User: The target is a bacterial YwqJ-like deaminase: MGQDASGLFSGTRGSANSPYHRDAKVMQSRVKEWAIGEKERLGKKSERQKDQFNTATIVYDNESGRYFYGRNGGVFQENDLRNPQIFGENGVLPPKSLNKYDLGNCAEVHAINKALNSGAKMENLFIFTIHTTPKSFGQPKPACQNCTHAFKGRIQKNHTGWTE

The starting minibinder is: QSNAQIMRRVFRYASEIVDIKGQLEAIAAAGGQSAAAQRRRRMLQRRIRMLRRMIERYLRMLENAPDNSPMRQKQIRDVRGILEALDAL

Backbone model:
């Protein structure tokens, strides 16, 4: 515990730590374009899979300068490694679902799970979540009850808010 | 497809501008008074202007496309927002 991390932190200057990359409009623009490509990818499998895609999340890790993307159900559908900080015995997901949907089914979990698996820390994360259904495409979406319980107070910023 | 390529290129050029702005900050922090440092600063500023013109050209391509779909209108707004975010740096 030698040095105070806040005073001598590993934080970088320049492009990796630029406010541009975590800006809400920039993150919203990026996830909208990712979601267009993801809709195309899913549509090649079946129109049903494309129609079931309703939410996308972008994560920016302010320490590494990397972006991560996720969609509803993606941890399970892509068979991603389930990070123990989210899914484990001491993970942040509630012990039972707070709504009618399975735990870990939100887009935030998918994108944050990727970030944590790459070595990111929750406290460095900025996130932005959108609707991907046709009439609401690109509109900000607050985190569901499960993701609010899991991540509120633990990530640095949710641009699109929480469900209280 | 071609609109998706445009947006990816806009994101790439904007990230390059941010990178160059970080380099300009580093030159200023190091004092930046030598003739070589001043030449590099001017070259980097010229490159930012060129990259911004390329983004503006892509914005014009989106604005002038024959398809006036709601998605294209949203992409136009997104590019304008990116330019605003760059100007705020």
């Amino acid at each position: 515990m030698g040095q105070d991390a806040s005073g001598l932190f590993s934080g970088t200057r320049g492009s990796a730590n630029s406010p541009y990359h975590r800006d809400a409009k920039v993150m919203q623009s990026r996830v909208k374009e990712w979601a267009i490509g993801e809709k195309e990818r899913l549509g090649k499998k079946s129109e049903r899979q494309k129609d079931q895609f309703n939410t996308a999340t972008i994560v920016y890790d302010n320490e590494s300068g990397r972006y991560f993307y996720g969609r509803n159900g993606g941890v399970f559908q892509e068979n991603d490694l389930r990070n123990p900080q989210i899914f484990g015995e001491n993970g942040v997901l509630p012990p039972k679902s707070l709504n009618k949907y399975d735990l870990g089914n939100c887009a935030e979990v998918h994108a944050i799970n990727k970030a944590l698996n790459s070595g990111a820390k929750m406290e460095n994360l900025f996130i932005f979540t959108i609707h991907t259904t046709p009439k609401s495409f690109g509109q900000p979406k607050p985190a569901c009850q499960n993701c609010t319980h899991a991540f509120k107070g633990r990530i640095q910023k949710n641009h699109t808010g929480w469900t209280e | 497809q071609s609109n998706a390529q445009i947006m990816r290129r806009v994101f790439r050029y904007a990230s390059e501008i941010v990178d160059i702005k970080g380099q300009l900050e580093a030159i200023a922090a190091a004092g930046g008074q030598s003739a070589a440092a001043q030449r590099r600063r001017r070259m980097l500023q010229r490159r930012i202007r060129m990259l911004r013109r390329m983004i503006e050209r892509y914005l014009r391509m989106l604005e002038n496309a024959p398809d006036n779909s709601p998605m294209r209108q949203k992409q136009i707004r997104d590019v304008r927002g990116i330019l605003e975010a760059l100007d705020a740096l």

All structures and binding outcomes here are computed predictions, not measurements.

The first round is Phe11→Asn + Val18→Leu, in binder helix 1. Phe11 rests against target Ser29, Arg30 and Glu33, and Val18 against target Tyr20. What happens to binding?

Model: Predicted binding decreases sharply, and no reliable complex emerges. Losing the ring at position 11 may remove important packing, though either substitution could be responsible. The starting design remains the current lead.

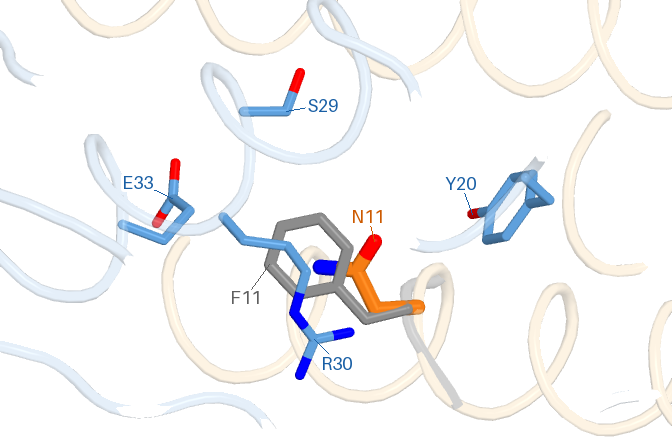
Phe11→Asn is overlaid on the earlier pose near target Tyr20, Ser29, Arg30 and Glu33, with the old side chain gray, the new one orange and target residues blue. Throughout, dashed lines are the polar contacts of just the one model drawn; the text counts only contacts that most of the models share.

User: Leu86, in binder helix 3, also touches target Tyr20. Verdict on Leu86→Met?

Model: Strongly detrimental in the prediction, with no dependable binding position, so Leu86 stays. Both residues are hydrophobic, but branched leucine may fit the tyrosine ring better than flexible methionine.

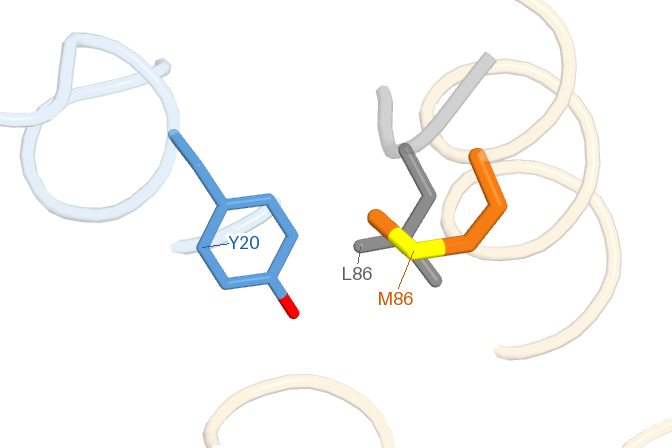
Leu86→Met is overlaid on the earlier pose beside target Tyr20.

User: Say we put Met7→Gln + Lys74→Leu into the binder. Met7 in helix 1 contacts target Glu33, and Lys74 in helix 3 hydrogen-bonds to the backbone of target Phe137. Gain, loss, or no real change?

Model: A large predicted loss, and the pair is dropped. The binder's placement becomes uncertain. Glutamine makes a packing residue polar and leucine cannot form lysine's hydrogen bond, but this round cannot separate their effects.

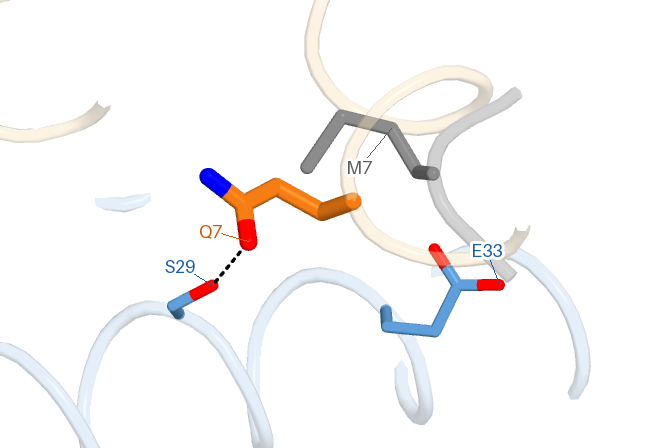
Met7→Gln is shown with target Ser29 and Glu33.

User: What's the binding outcome of Asp78→Leu + Gly81→Ala, in helix 3? Asp78 hydrogen-bonds to target Ser29 and forms a salt bridge with Lys32, though it lies near the like-charged Glu33. Binder Gly81 has no consistent contact.

Model: A steep predicted reduction, without a trustworthy pose, so neither is kept. Leucine removes the possible repulsion but also both polar interactions, which may matter more. Alanine's added bulk could contribute too.

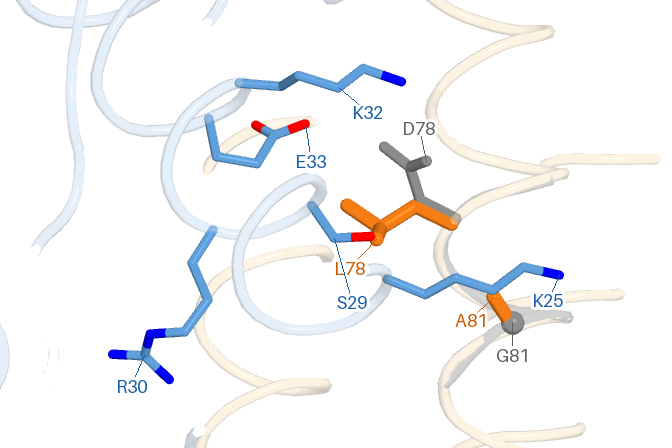
Asp78→Leu + Gly81→Ala is overlaid on the earlier pose near target Lys25, Ser29, Lys32 and Glu33.

User: What's the verdict on Phe11→Asp + Ala85→Val? Phe11 lies against target Ser29, Arg30 and Glu33, while Ala85 in helix 3 meets target Tyr20.

Model: Unfavorable, with much weaker predicted binding and no settled arrangement. Aspartate sacrifices the ring and may repel target Glu33, while valine may crowd Tyr20. The current lead stands.

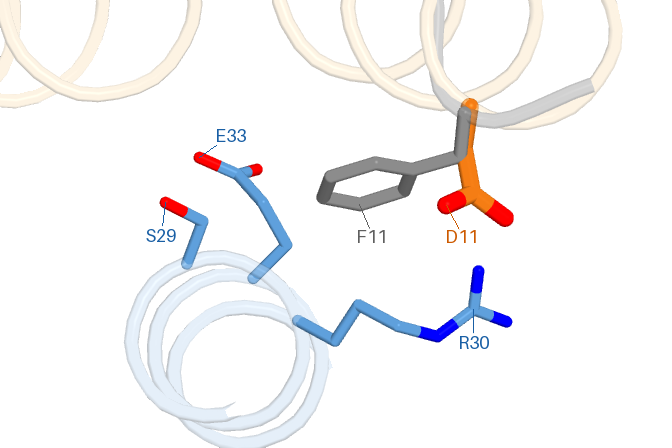
Phe11→Asp is overlaid on the earlier pose beside target Ser29, Arg30 and Glu33.

User: Binder Met7 touches target Glu33, and binder Asp78 engages target Ser29 and Lys32. What happens to binding with Met7→Arg + Asp78→Arg?

Model: Modelled binding decreases greatly, and the binder cannot be placed reliably, so both are discarded. Arginine might complement target Glu33, but at position 78 it puts a positive charge where Lys32 had an acidic partner, a plausible cost.

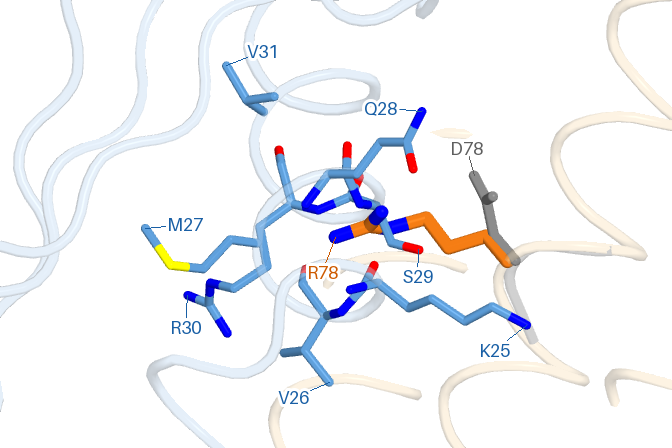
Asp78→Arg is overlaid on the earlier pose along target residues Lys25 to Val31.

User: Gln75, in binder helix 3, hydrogen-bonds to target Glu33. Verdict on Gln75→His?

Model: Highly detrimental, as predicted binding goes, with no convincing complex. Histidine can form hydrogen bonds, but its rigid ring may not reproduce glutamine's reach and angle. Gln75 stays.

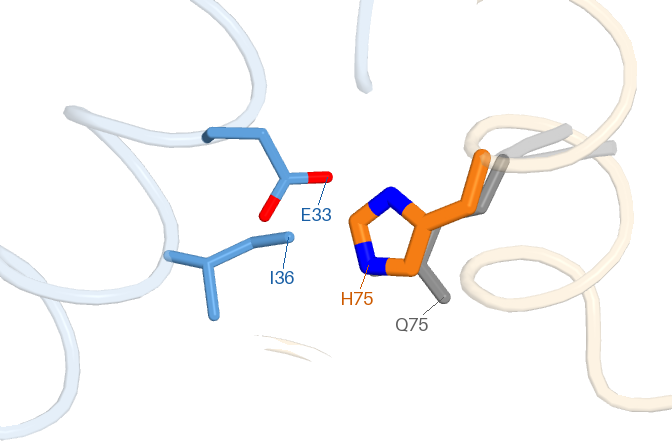
Gln75→His is overlaid on the earlier pose near target Glu33 and Ile36.

User: Say we make Phe11→His alone, changing the ring that lies on target Ser29, Arg30 and Glu33. Gain, loss, or no real change?

Model: A predicted gain, and this becomes the current lead. His11 still rests on target Ser29 and Arg30 and adds a hydrogen bond to Ser29, while binder Ser15 gains one to Arg30. A compact polar ring seems to suit this polar patch. The gain comes despite binder Met71 losing contact with target Ile36 and Phe137, and Gln75 losing its bond to target Glu33.

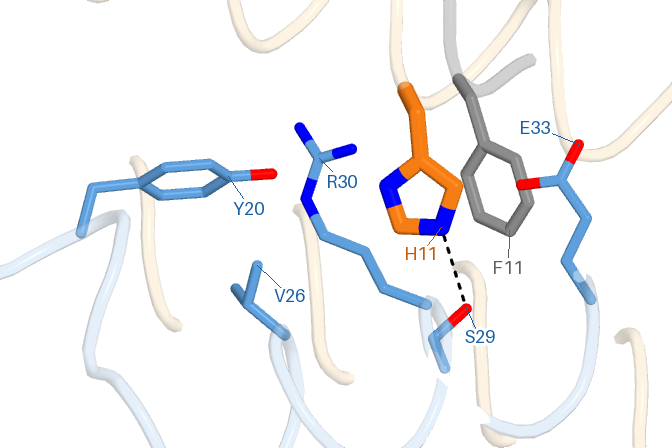
Phe11→His is shown with target Tyr20, Val26, Ser29, Arg30 and Glu33.

User: What's the binding outcome of Ala14→Met + Val18→Phe? Both helix 1 residues contact target Tyr20, and Val18 also reaches target His21.

Model: A large predicted reduction, leaving the pose unresolved. Both replacements are bulkier, so the space around target Tyr20 may be overfilled. Neither carries forward.

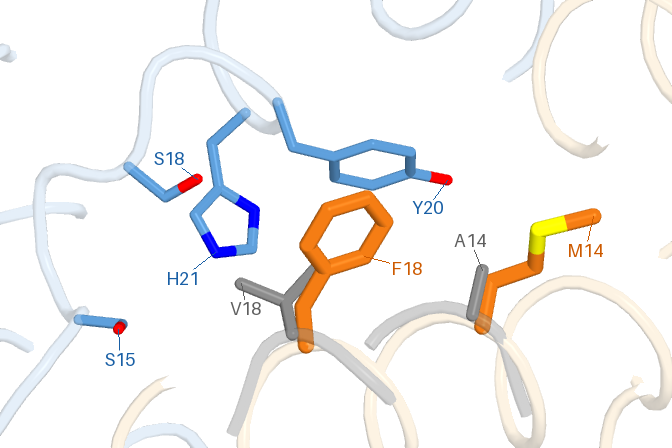
Ala14→Met + Val18→Phe is overlaid on the earlier pose near target Ser15, Ser18, Tyr20 and His21.

User: What's the verdict on Arg8→Tyr + Ile82→Phe? Arg8 in helix 1 meets target Glu33 through packing and a backbone hydrogen bond, and Ile82 in helix 3 touches target Tyr20.

Model: Neutral. Predicted binding is about the same, so the current lead stays. Phe82 spreads across target Tyr20, Lys25, Val26 and Ser29, but Tyr8 finds no lasting partner. The binder shifts, and its Asp78 loses packing against target Ser29 and the salt bridge to Lys32. The gains and losses may cancel.

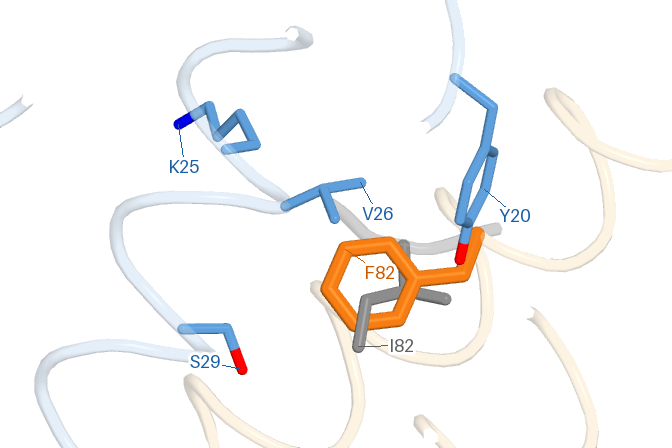
Ile82→Phe is shown with target Tyr20, Lys25, Val26 and Ser29.

User: In binder helix 1, Arg9 has no stable target contact and Ser15 hydrogen-bonds to target Arg30. What happens to binding with Arg9→Gln + Ser15→Asp?

Model: Predicted binding increases, and both join the current lead. Asp15 forms a salt bridge with target Arg30, while Gln9 remains unengaged. Pairing opposite charges is the likely benefit, although neither substitution is tested alone.

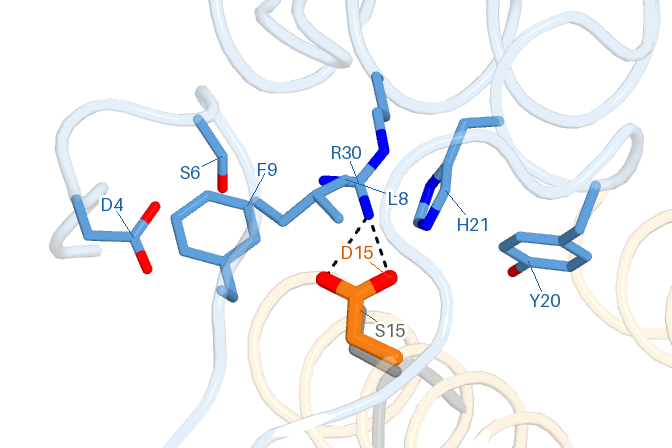
Ser15→Asp is shown with target residues including Tyr20, His21 and Arg30.

User: Verdict on Arg8→Lys + Ala85→Tyr? Arg8 contacts target Glu33, and Ala85 now sits against target Tyr20 and Asp23.

Model: Severely detrimental in the prediction, with no credible placement, so neither stays. Both larger residues tried at position 85 accompany steep losses, suggesting limited room, but each comes with a second substitution.

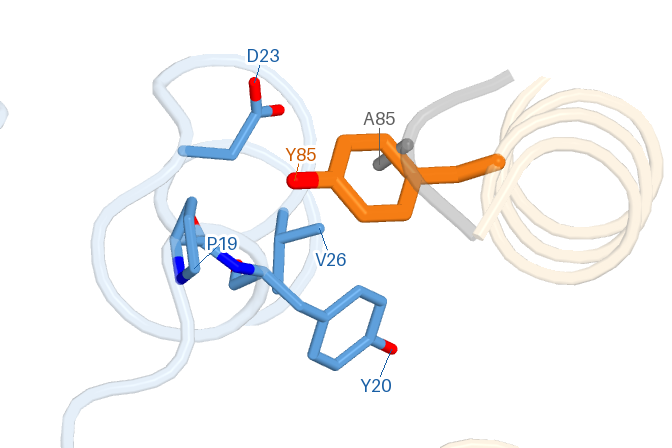
Ala85→Tyr is shown with target Pro19, Tyr20, Asp23 and Val26.

User: Say we introduce Glu56→Arg + Lys74→Leu. Glu56 in helix 2 has no regular target partner, and Lys74 now only grazes target Lys32 and Phe137. Gain, loss, or no real change?

Model: A computed gain, and both enter the current lead. Arg56 has no regular partner either, and Leu74 still only brushes those residues. Elsewhere, binder Met7 regains target Glu33 as Arg8 releases it, and binder Met71 returns to target Ile36 and Phe137. Removing a positive charge near target Lys32 may help, but the direct contacts don't explain the gain. Leu74's acceptance here hints that Met7→Gln caused the third round's loss, albeit in a different background.

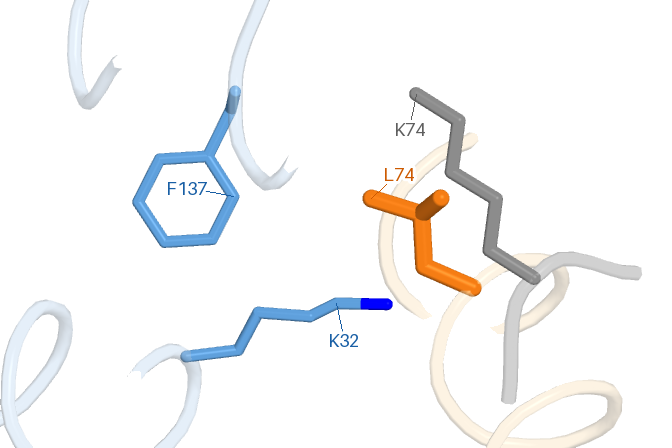
Lys74→Leu is shown with target Lys32 and Phe137.

User: What's the binding outcome of His11→Tyr + Arg40→Gln? His11 lies on target Ser29 and Arg30 and hydrogen-bonds to Ser29. Arg40, in binder helix 2, makes no persistent contact.

Model: A large predicted reduction, so the current lead holds. Tyr11 keeps those interactions, adds a hydrogen bond to the backbone of target Ser29 and reaches Glu33, so the contacts don't account for the drop. Tyrosine may fit with strain, or losing Arg40 may affect the binder itself.

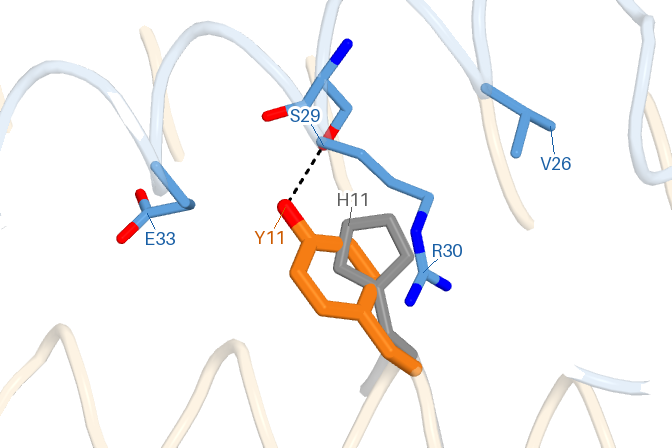
His11→Tyr is shown with target Val26, Ser29, Arg30 and Glu33.

User: What's the verdict on Ala4→Leu + Leu89→Met? Ala4 in helix 1 skims target Glu33, and Leu89 in the binder's terminal loop contacts target Pro19 and Tyr20.

Model: Unfavorable, with weaker predicted binding, and neither is kept. Leu4 reaches target Glu33 and Ile36, while Met89 retains only Tyr20. The binder moves: its Arg8 gains a salt bridge to target Glu33, but Met7 loses its packing, and Gln75 and Asp78 lose their hydrogen bonds. Those losses probably outweigh the new contacts.

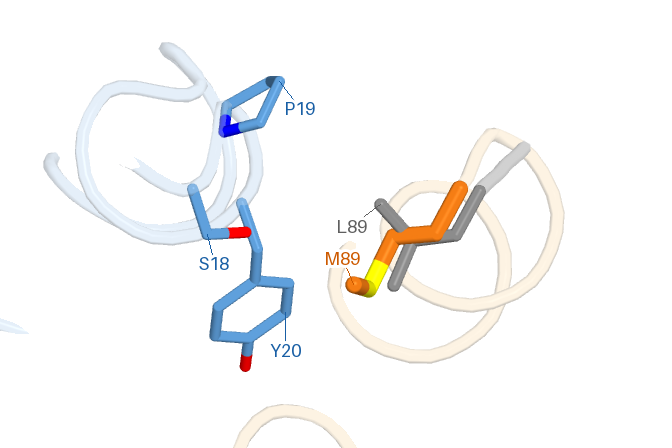
Leu89→Met is shown with target Ser18, Pro19 and Tyr20.

User: Which design is best overall?

Model: It carries Arg9→Gln + Phe11→His + Ser15→Asp + Glu56→Arg + Lys74→Leu, with a confidently modelled interface and far better predicted binding than the start.

Its sequence is: QSNAQIMRQVHRYADEIVDIKGQLEAIAAAGGQSAAAQRRRRMLQRRIRMLRRMIRRYLRMLENAPDNSPMRQLQIRDVRGILEALDAL

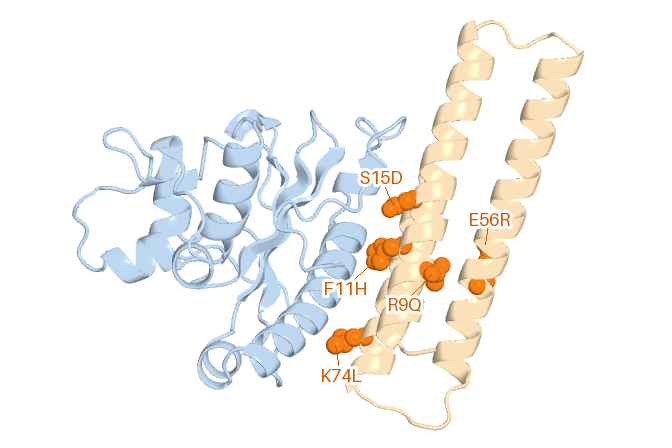
The whole final complex has the target in pale blue and the binder in pale orange, with side chains that differ from the start as orange spheres.

User: What does this target want from a binder?

Model: The predictions favor modestly sized hydrophobic side chains around target Tyr20, supplied by binder Val18, Ile82, Ala85, Leu86 and Leu89. Further along, binder Met7 lies against target Glu33, and binder Met71 covers target Ile36 and Phe137.

On the polar stretch, they favor a compact ring that can hydrogen-bond, His11, at target Ser29, and a flexible amide, Gln75, at target Glu33. Acidic binder residues Asp15, Asp78 and Glu84 pair with target Arg30, Lys32 and Lys25, respectively.

They disfavor methionine at binder position 86 and histidine at 75. Less certainly, because the substitutions come in pairs, they disfavor extra bulk at 14, 18 and 85, replacing Met7 or Asp78, and asparagine, aspartate or tyrosine at 11. Added contacts bring no predicted benefit here when the binder shifts and gives up existing polar interactions.